Target, a vertebrate acidic leucine-rich nuclear phosphoprotein 32 family member: MEMKKRINLELRNQAPEEVTELVLDNCKSSNGEIEGLNDSFKELEFLSMANVQLTSLAKLPTLSKLRKLELSDNIISGGLEVLAEKCPNLTHLNLSGNKIKDLGTIEPLQNLKNLKSLDLFNCEITNLEDYRDSIFDLLQQITYLDGFDQEDNEAPDSEDDDDEGKFLK

Starting design, a 69-residue minibinder: SIRRLIKFLINQVRYIKWVLRRLRRYYRYIPKNRPSSGKAERIRRQIIFYQKLLNFIEILVRYLRRLIQ

Structure prediction before any mutation:
């Protein structure tokens, strides 16, 4: 399904200004670009565009309330400076399964001053020698990388920890 | 060494969590009006399997970390 059509279906009868969460996973972007999002989504706090064949973030609108952005399993290789410009209050960014290959590519993420959690798993950059230490040194504002802090302790809410094992008994 | 084993297991945890995110995303968006395929049930069984594996490995990591501390 094309992204514009998917957005219209997800909106139902809501105005864009009323929507706080939008999940567009597994739709199809045209030419690898964001389509159908604009500055009207002023209240958006969570946006997911996983597995939509995205290559560029250039058409990302201003989303000043956005806290959590899911971009996993796309074809993004750069252009991350737009995130601090358009989504300055991001706390959680998932770029796992993309084409991020070096520290220079993620350096613009330094400007996301509220960024707490970053996921880069299954990107080429994870093959760098001393990968984890290099990322934490570059992005001193983050606490969690790929679901774990610098001491390899798991993030408390990274999996929507639901106590499933405790309550299934 | 035990420390190397812990690092390996933590990397497996990261992989399994990545798999679970993909499976749950896919399961969430399987069309509800197509119950006759076996696909939804197969994906649900995979989610259960990987979640159990994840739980086991995380317990093992905590145990091994106590052994070296």
């Amino acid at each position: 399904m094309e992204m514009k059509k998917r957005i219209n279906l997800e909106l139902r009868n809501q105005a864009p200004e009323e929507v706080t969460e939008l999940v567009l996973d597994n739709c199809k972007s045209s030419n690898g670009e964001i389509e159908g999002l604009n500055d009207s989504f002023k209240e958006l706090e969570f946006l997911s565009m996983a597995n939509v064949q995205l290559t560029s973030l250039a058409k990302l609108p201003t989303l000043s309330k956005l806290r959590k952005l899911e971009l996993s399993d796309n074809i993004i290789s750069g252009g991350l400076e737009v995130l601090a410009e358009k989504c300055p209050n991001l706390t959680h960014l998932n770029l796992s399964g993309n084409k991020i290959k070096d520290l220079g590519t993620i350096e613009p993420l330094q400007n996301l001053k509220n960024l707490k959690s970053l996921d880069l798993f299954n990107c080429e950059i994870t093959n760098l020698e001393d990968y984890r230490d290099s990322i934490f040194d570059l992005l001193q504002q983050i606490t969690y990388l790929d679901g774990f802090d610098q001491e390899d302790n798991e993030a408390p809410d990274s999996e929507d920890d639901d106590d499933e094992g405790k309550f299934l008994k | 060494s035990i420390r190397r084993l812990i690092k390996f297991l933590i990397n497996q945890v990261r992989y399994i969590k990545w798999v679970l995110r993909r499976l749950r995303r896919y399961y969430r968006y399987i069309p509800k009006n197509r119950p006759s395929s076996g696909k939804a049930e197969r994906i649900r069984r995979q989610i259960i399997f990987y979640q159990k594996l994840l739980n086991f490995i995380e317990i093992l990591v905590r145990y091994l970390r106590r052994l070296i501390q």

The site on the target runs from helical residues near the amino terminus (Arg6, Leu9, Glu10), through loops and strands bearing Asp25, Asn26, Glu70, Asp73 and Asp119, to an acidic stretch that includes Asp152, Glu154 and Asp160. Phe121 and Phe148 offer aromatic surface amid this charge.

All structures and outcomes here are computed, not measured. The starting design, which the model cannot place on the target with confidence, is the initial running best. Swaps are always in the binder.

With Val13Met, predicted binding comes out stronger than for the starting design. The binder now takes a defined position, with Met13 in its first helix resting on target Phe148. A longer, flexible side chain plausibly reaches a ring that valine cannot. This variant becomes the running best.

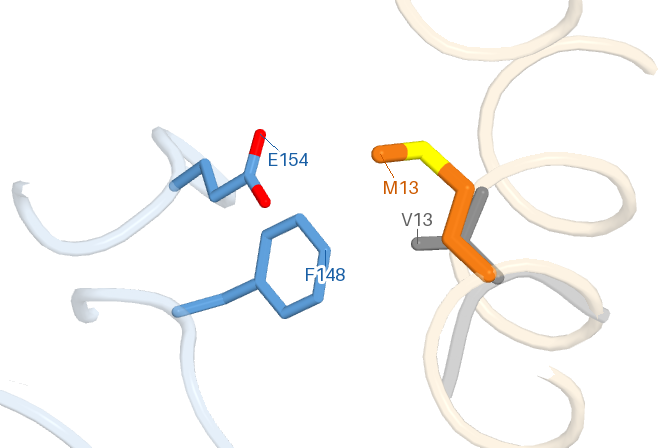
Val13Met near target Phe148 and Glu154, with the old side chain gray, the new one orange and target residues blue. Dashes in these pictures mark polar contacts in a single prediction; the text goes by what most predictions agree on, which may be fewer bonds.

Arg24Lys + Arg25Ser, both in the first helix, likely gives a better binder than the running best. Arg24 only grazed target Asp162 and Glu164, whereas Lys24 forms a salt bridge with Asp160 and lies against Phe167. Arg25 touched target Asp25 and Ala50, hydrogen-bonded to Ser72 and paired with Asp73; Ser25 instead hydrogen-bonds to Asp25 and Asn26. Binder Arg22 also comes to rest on Asp73. Either swap could explain the gain, and both are carried forward.

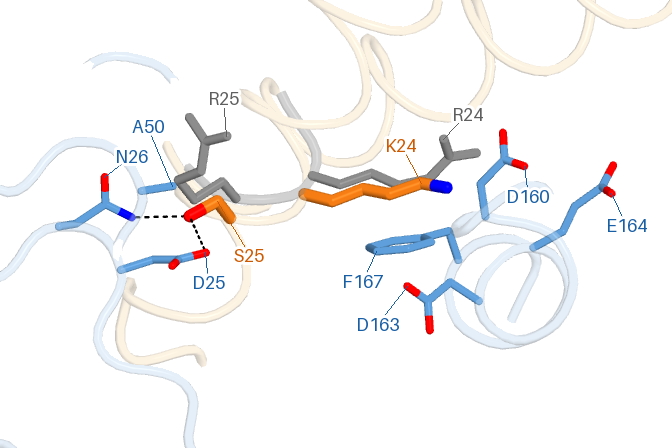
Arg24Lys + Arg25Ser, with target Asp25, Asn26, Asp160 and Phe167 among the residues drawn.

Ile10Val + Ser25Thr against the running best: a large predicted advantage to the running best. The variant has no reliable placement. In the first helix, Ile10 packed against target Phe148 and Asp152, and Ser25 bonded to Asp25 and Asn26. Valine may fall short, or threonine's extra methyl may crowd the loop, but the pair cannot tell us which. Both swaps are dropped.

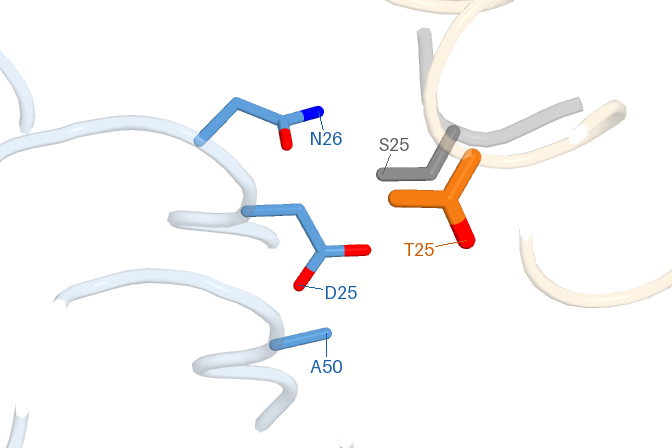
Ser25Thr beside target Asp25, Asn26 and Ala50.

For Tyr15Met + Arg44Ile, the computed call on binding is unfavorable. Met15 still lies against target Phe121, as Tyr15 did. In the second helix, Arg44 hydrogen-bonded to the backbone of target Phe167, while Ile44, with no side-chain donor, finds no lasting partner. That lost bond is one possible cause, and giving up an aromatic ring at 15 is another. Neither swap is kept.

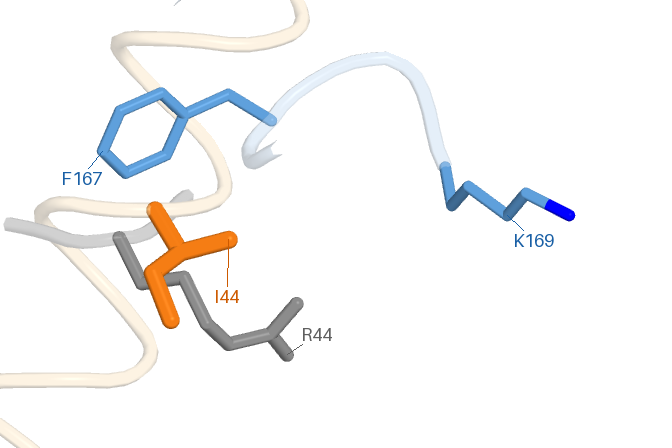
Arg44Ile near target Phe167 and Lys169.

Glu58Lys has a neutral effect on predicted binding. Glu58, in the second helix, sat against the like charge of target Glu154, and Lys58 turns this into a salt bridge. The contacts do not explain why this brings no gain, though exposed salt bridges often add little because water already serves both charges well. The running best stands.

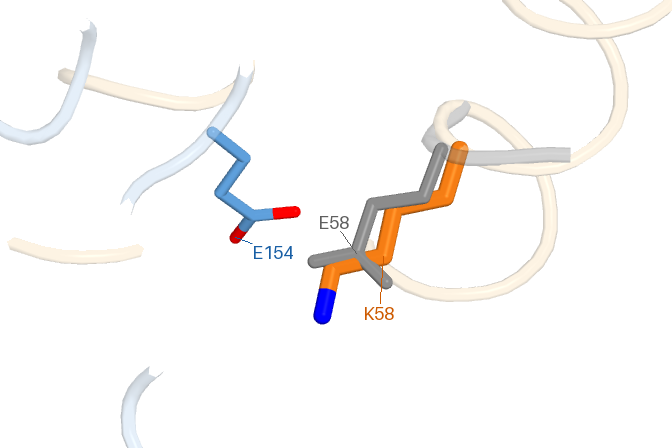
Glu58Lys next to target Glu154.

With Arg14Glu + Lys24Arg, modelled binding comes out far weaker than for the running best. The model can no longer settle on a pose. Arg14, in the first helix, lay against target Phe121 and Phe148, bonded to the Asp146 backbone and paired with Asp152, though close to the like charge of Arg132. Glutamate here would probably be repelled by the aspartates. The other swap replaces the lysine that paired with Asp160, so the blame cannot be assigned, and both are discarded.

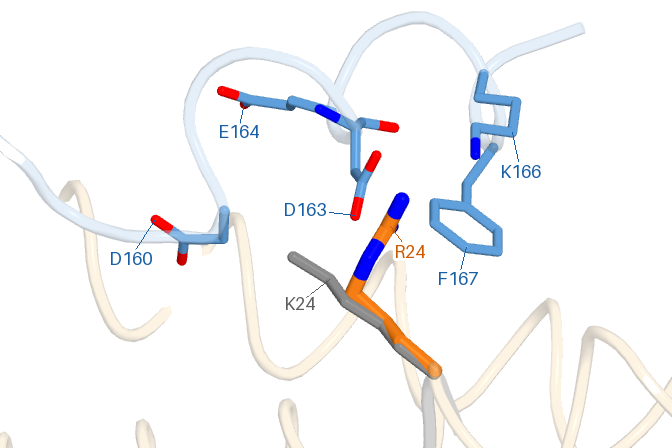
Lys24Arg near target Asp160, Asp163 and Phe167, with the variant laid onto the earlier design's pose.

Lys7Tyr likely makes a much poorer binder than the running best. Lys7, early in the first helix, formed a salt bridge with target Asp152, and with tyrosine there the binder loses its defined position. This lone swap suggests that the positive charge matters, or that a bulky ring fits badly. Lys7 stays.

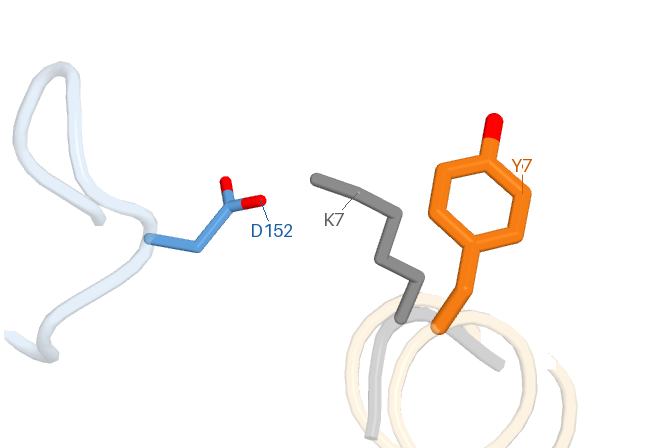
Lys7Tyr next to target Asp152.

Arg14Ile against the running best: the predicted advantage goes to the variant. Ile14 packs on target Phe121, Asp146 and Phe148. It gives up arginine's backbone hydrogen bond and Asp152 salt bridge, but also removes a positive charge from beside target Arg132. Elsewhere, binder Arg44 picks up contact with Lys169. Even on an acidic target, this spot between two rings seems to prefer a compact hydrocarbon. Ile14 is carried forward.

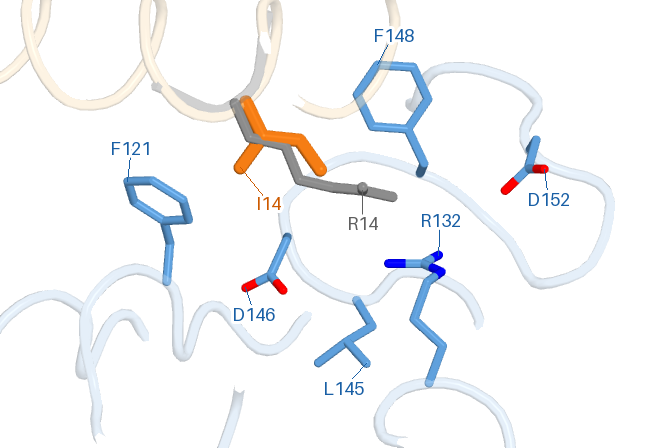
Arg14Ile among target Phe121, Arg132, Asp146, Phe148 and Asp152.

For Arg21Lys + Ser25His, the computed call is strongly unfavorable. No trustworthy pose remains. Arg21, in the first helix, formed salt bridges with target Glu70 and Asp73 and a hydrogen bond with Ser72, while Ser25 sat against Asp25 and bonded to it and Asn26. Lysine keeps the charge but bridges several partners less readily, and histidine may fit the loop poorly. Either could be responsible, and neither is kept.

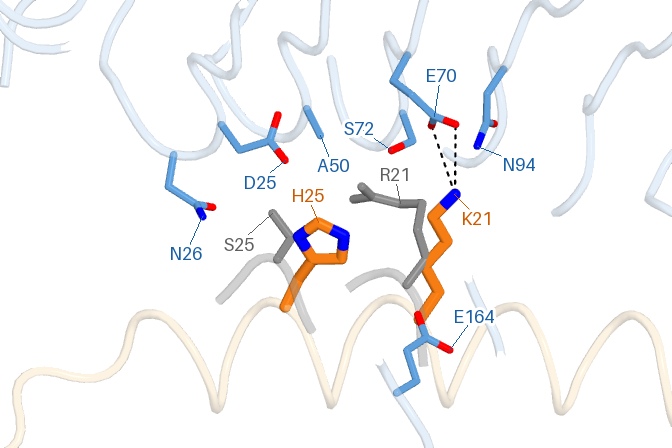
Arg21Lys + Ser25His, with target Asp25, Asn26, Glu70, Ser72 and Asn94 among the residues drawn.

Trp18Tyr has a favorable effect on predicted binding. Trp18, midway along the first helix, hydrogen-bonded to target Asp73 and lay against Phe121. Tyr18 keeps both interactions, adds a hydrogen bond to Asn122, and packs on Asp73, Ser96 and Asn122 too. A slimmer ring tipped with a hydroxyl appears to suit this mixed polar and aromatic patch. The variant becomes the running best.

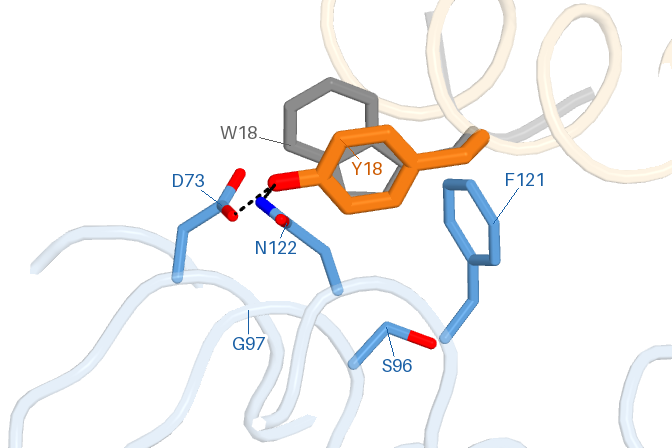
Trp18Tyr among target Asp73, Ser96, Gly97, Phe121 and Asn122.

With Ile14Phe + Arg21Lys, predicted binding comes out far weaker than for the running best. The binder's placement becomes uncertain. Ile14 fitted against target Phe121, Asp146 and Phe148, where a rigid ring may be too large. Arg21 only brushed Glu70, Ser72 and Asn94 in this running best, which might point toward position 14. However, Arg21Lys also featured in an earlier large setback, so the cause stays open. Both swaps are dropped.

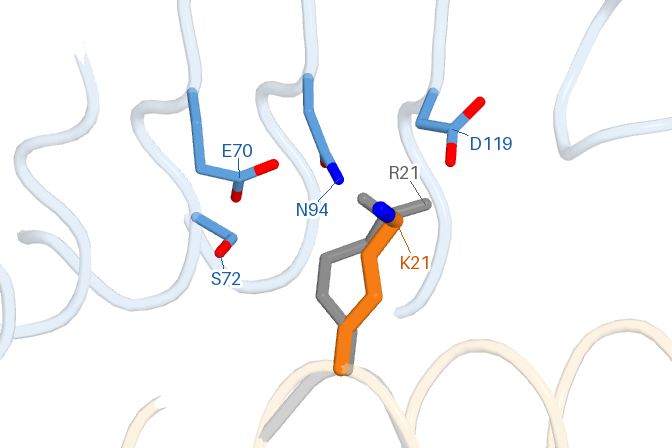
Arg21Lys near target Glu70, Ser72, Asn94 and Asp119, with the variant laid onto the earlier design's pose.

Tyr18Gln likely yields a much poorer binder than the running best. The pose in which Tyr18 bonded to target Asp73 and Asn122 and packed on Ser96 and Phe121 gives way to no dependable one. Glutamine can make hydrogen bonds but has no ring. Since both tryptophan and tyrosine support a pose, aromatic surface is probably what this position needs. Tyr18 stays.

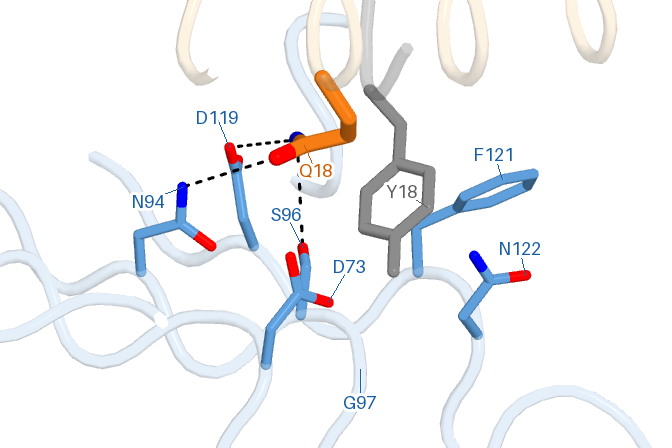
Tyr18Gln among target Asp73, Ser96, Phe121 and Asn122.

Glu58Asn against the running best is a predicted tie. Asn58 replaces the like-charge contact with target Glu154 by a hydrogen bond. Negative, positive and neutral side chains have now performed alike here, suggesting that this contact contributes little. The running best is unchanged.

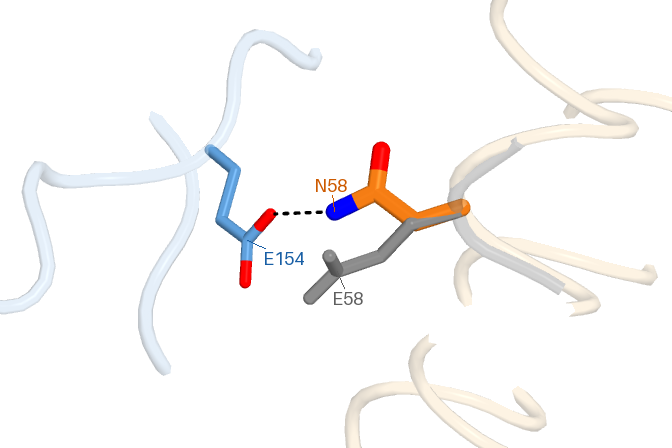
Glu58Asn next to target Glu154.

For Asn33Tyr + Glu58Ala, the computed call is favorable. Asn33, at the far end of the first helix, had no stable partner. Tyr33 packs on target Met1, Arg6 and Leu9 and hydrogen-bonds to Arg6 and Glu10, while Ala58 hardly reaches Glu154. Binder Lys32 gains a salt bridge with Glu10, although near the like charge of Arg12. Meanwhile, binder Arg22 leaves Asp73, and binder Arg44 and Ile48 leave Phe167. Given the ties at 58, tyrosine's new foothold is the likelier cause, but it was never tested alone. Both swaps are carried forward.

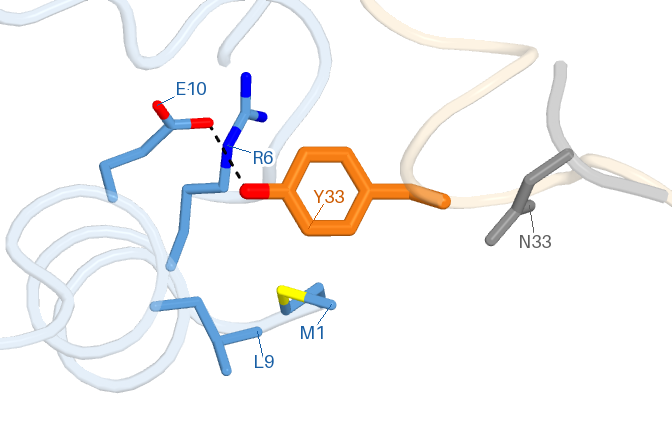
Asn33Tyr near target Met1, Arg6, Leu9 and Glu10, with the old binder laid onto the new pose.

Met13Ile has an unfavorable effect on predicted binding. Ile13 still touches target Phe148, as Met13 did, but binder Lys17 loses its packing on Phe148 and Glu154, and binder Arg21 loses a salt bridge with Asp119. Isoleucine, like the original valine, branches close to the backbone, and that shape may seat the helix less well. Met13 stays.

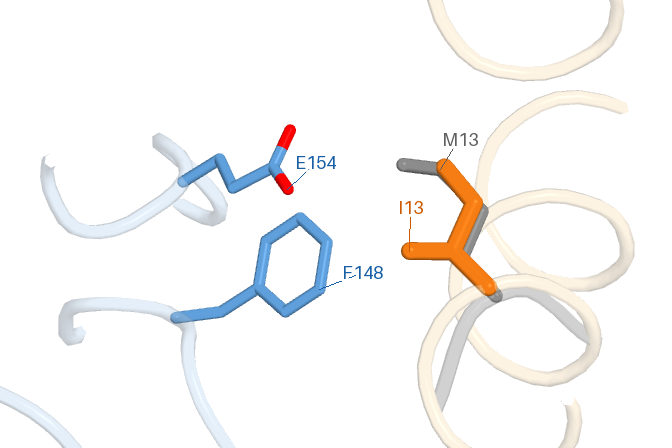
Met13Ile near target Phe148 and Glu154.

With Ile14Trp, modelled binding comes out far weaker than for the running best. Isoleucine's packing on target Phe121, Asp146 and Phe148 is lost along with any clear pose. The space accepted flexible arginine and favored isoleucine, so it probably cannot hold a broad, rigid ring, which would also fit the result for the Phe14 variant. The swap is dropped.

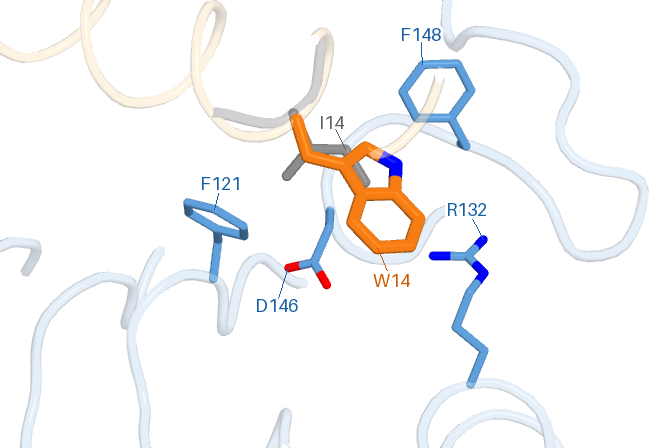
Ile14Trp among target Phe121, Arg132, Asp146 and Phe148.

The best design overall carries Val13Met + Arg14Ile + Trp18Tyr + Arg24Lys + Arg25Ser + Asn33Tyr + Glu58Ala. It is predicted to bind far better than the start, with a confidently modelled interface.

Final design: SIRRLIKFLINQMIYIKYVLRRLKSYYRYIPKYRPSSGKAERIRRQIIFYQKLLNFIAILVRYLRRLIQ

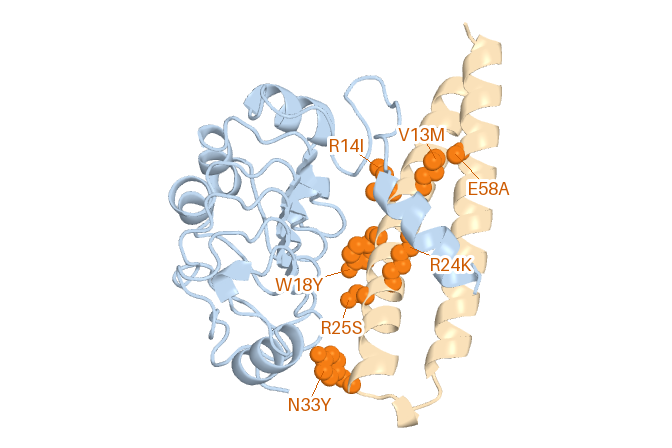
The final complex, with the target pale blue, the binder pale orange and side chains that differ from the start as orange spheres.

For this target, the predictions favor a long first helix with a hydrophobic patch against target Phe121 and Phe148, made of binder Ile10, Met13, Ile14 and Tyr15. The clearest preferences are for an unbranched, flexible side chain at 13, a compact aliphatic one at 14, and an aromatic at 18, where tyrosine also bonds to target Asp73 and Asn122.

Around that patch, the best model sets positive binder residues against target acids: Lys7 with Asp152, Lys17 with Glu154, Arg21 with Glu70 and Asp119, Lys24 with Asp160, and Lys32 with Glu10. Serine at 25 meets target Asp25 and Asn26, and binder Tyr26, Tyr29 and Tyr33 extend the contact toward the target's amino terminus. The second helix adds little beyond Arg65, which bonds to target Asn153 and the Glu151 backbone, and position 58 appears tolerant.

The predictions argue against tyrosine at 7, valine or isoleucine at 13, tryptophan at 14 and glutamine at 18. Glutamate or phenylalanine at 14, lysine at 21, and threonine or histidine at 25 also call for caution, though each was tested only alongside another swap.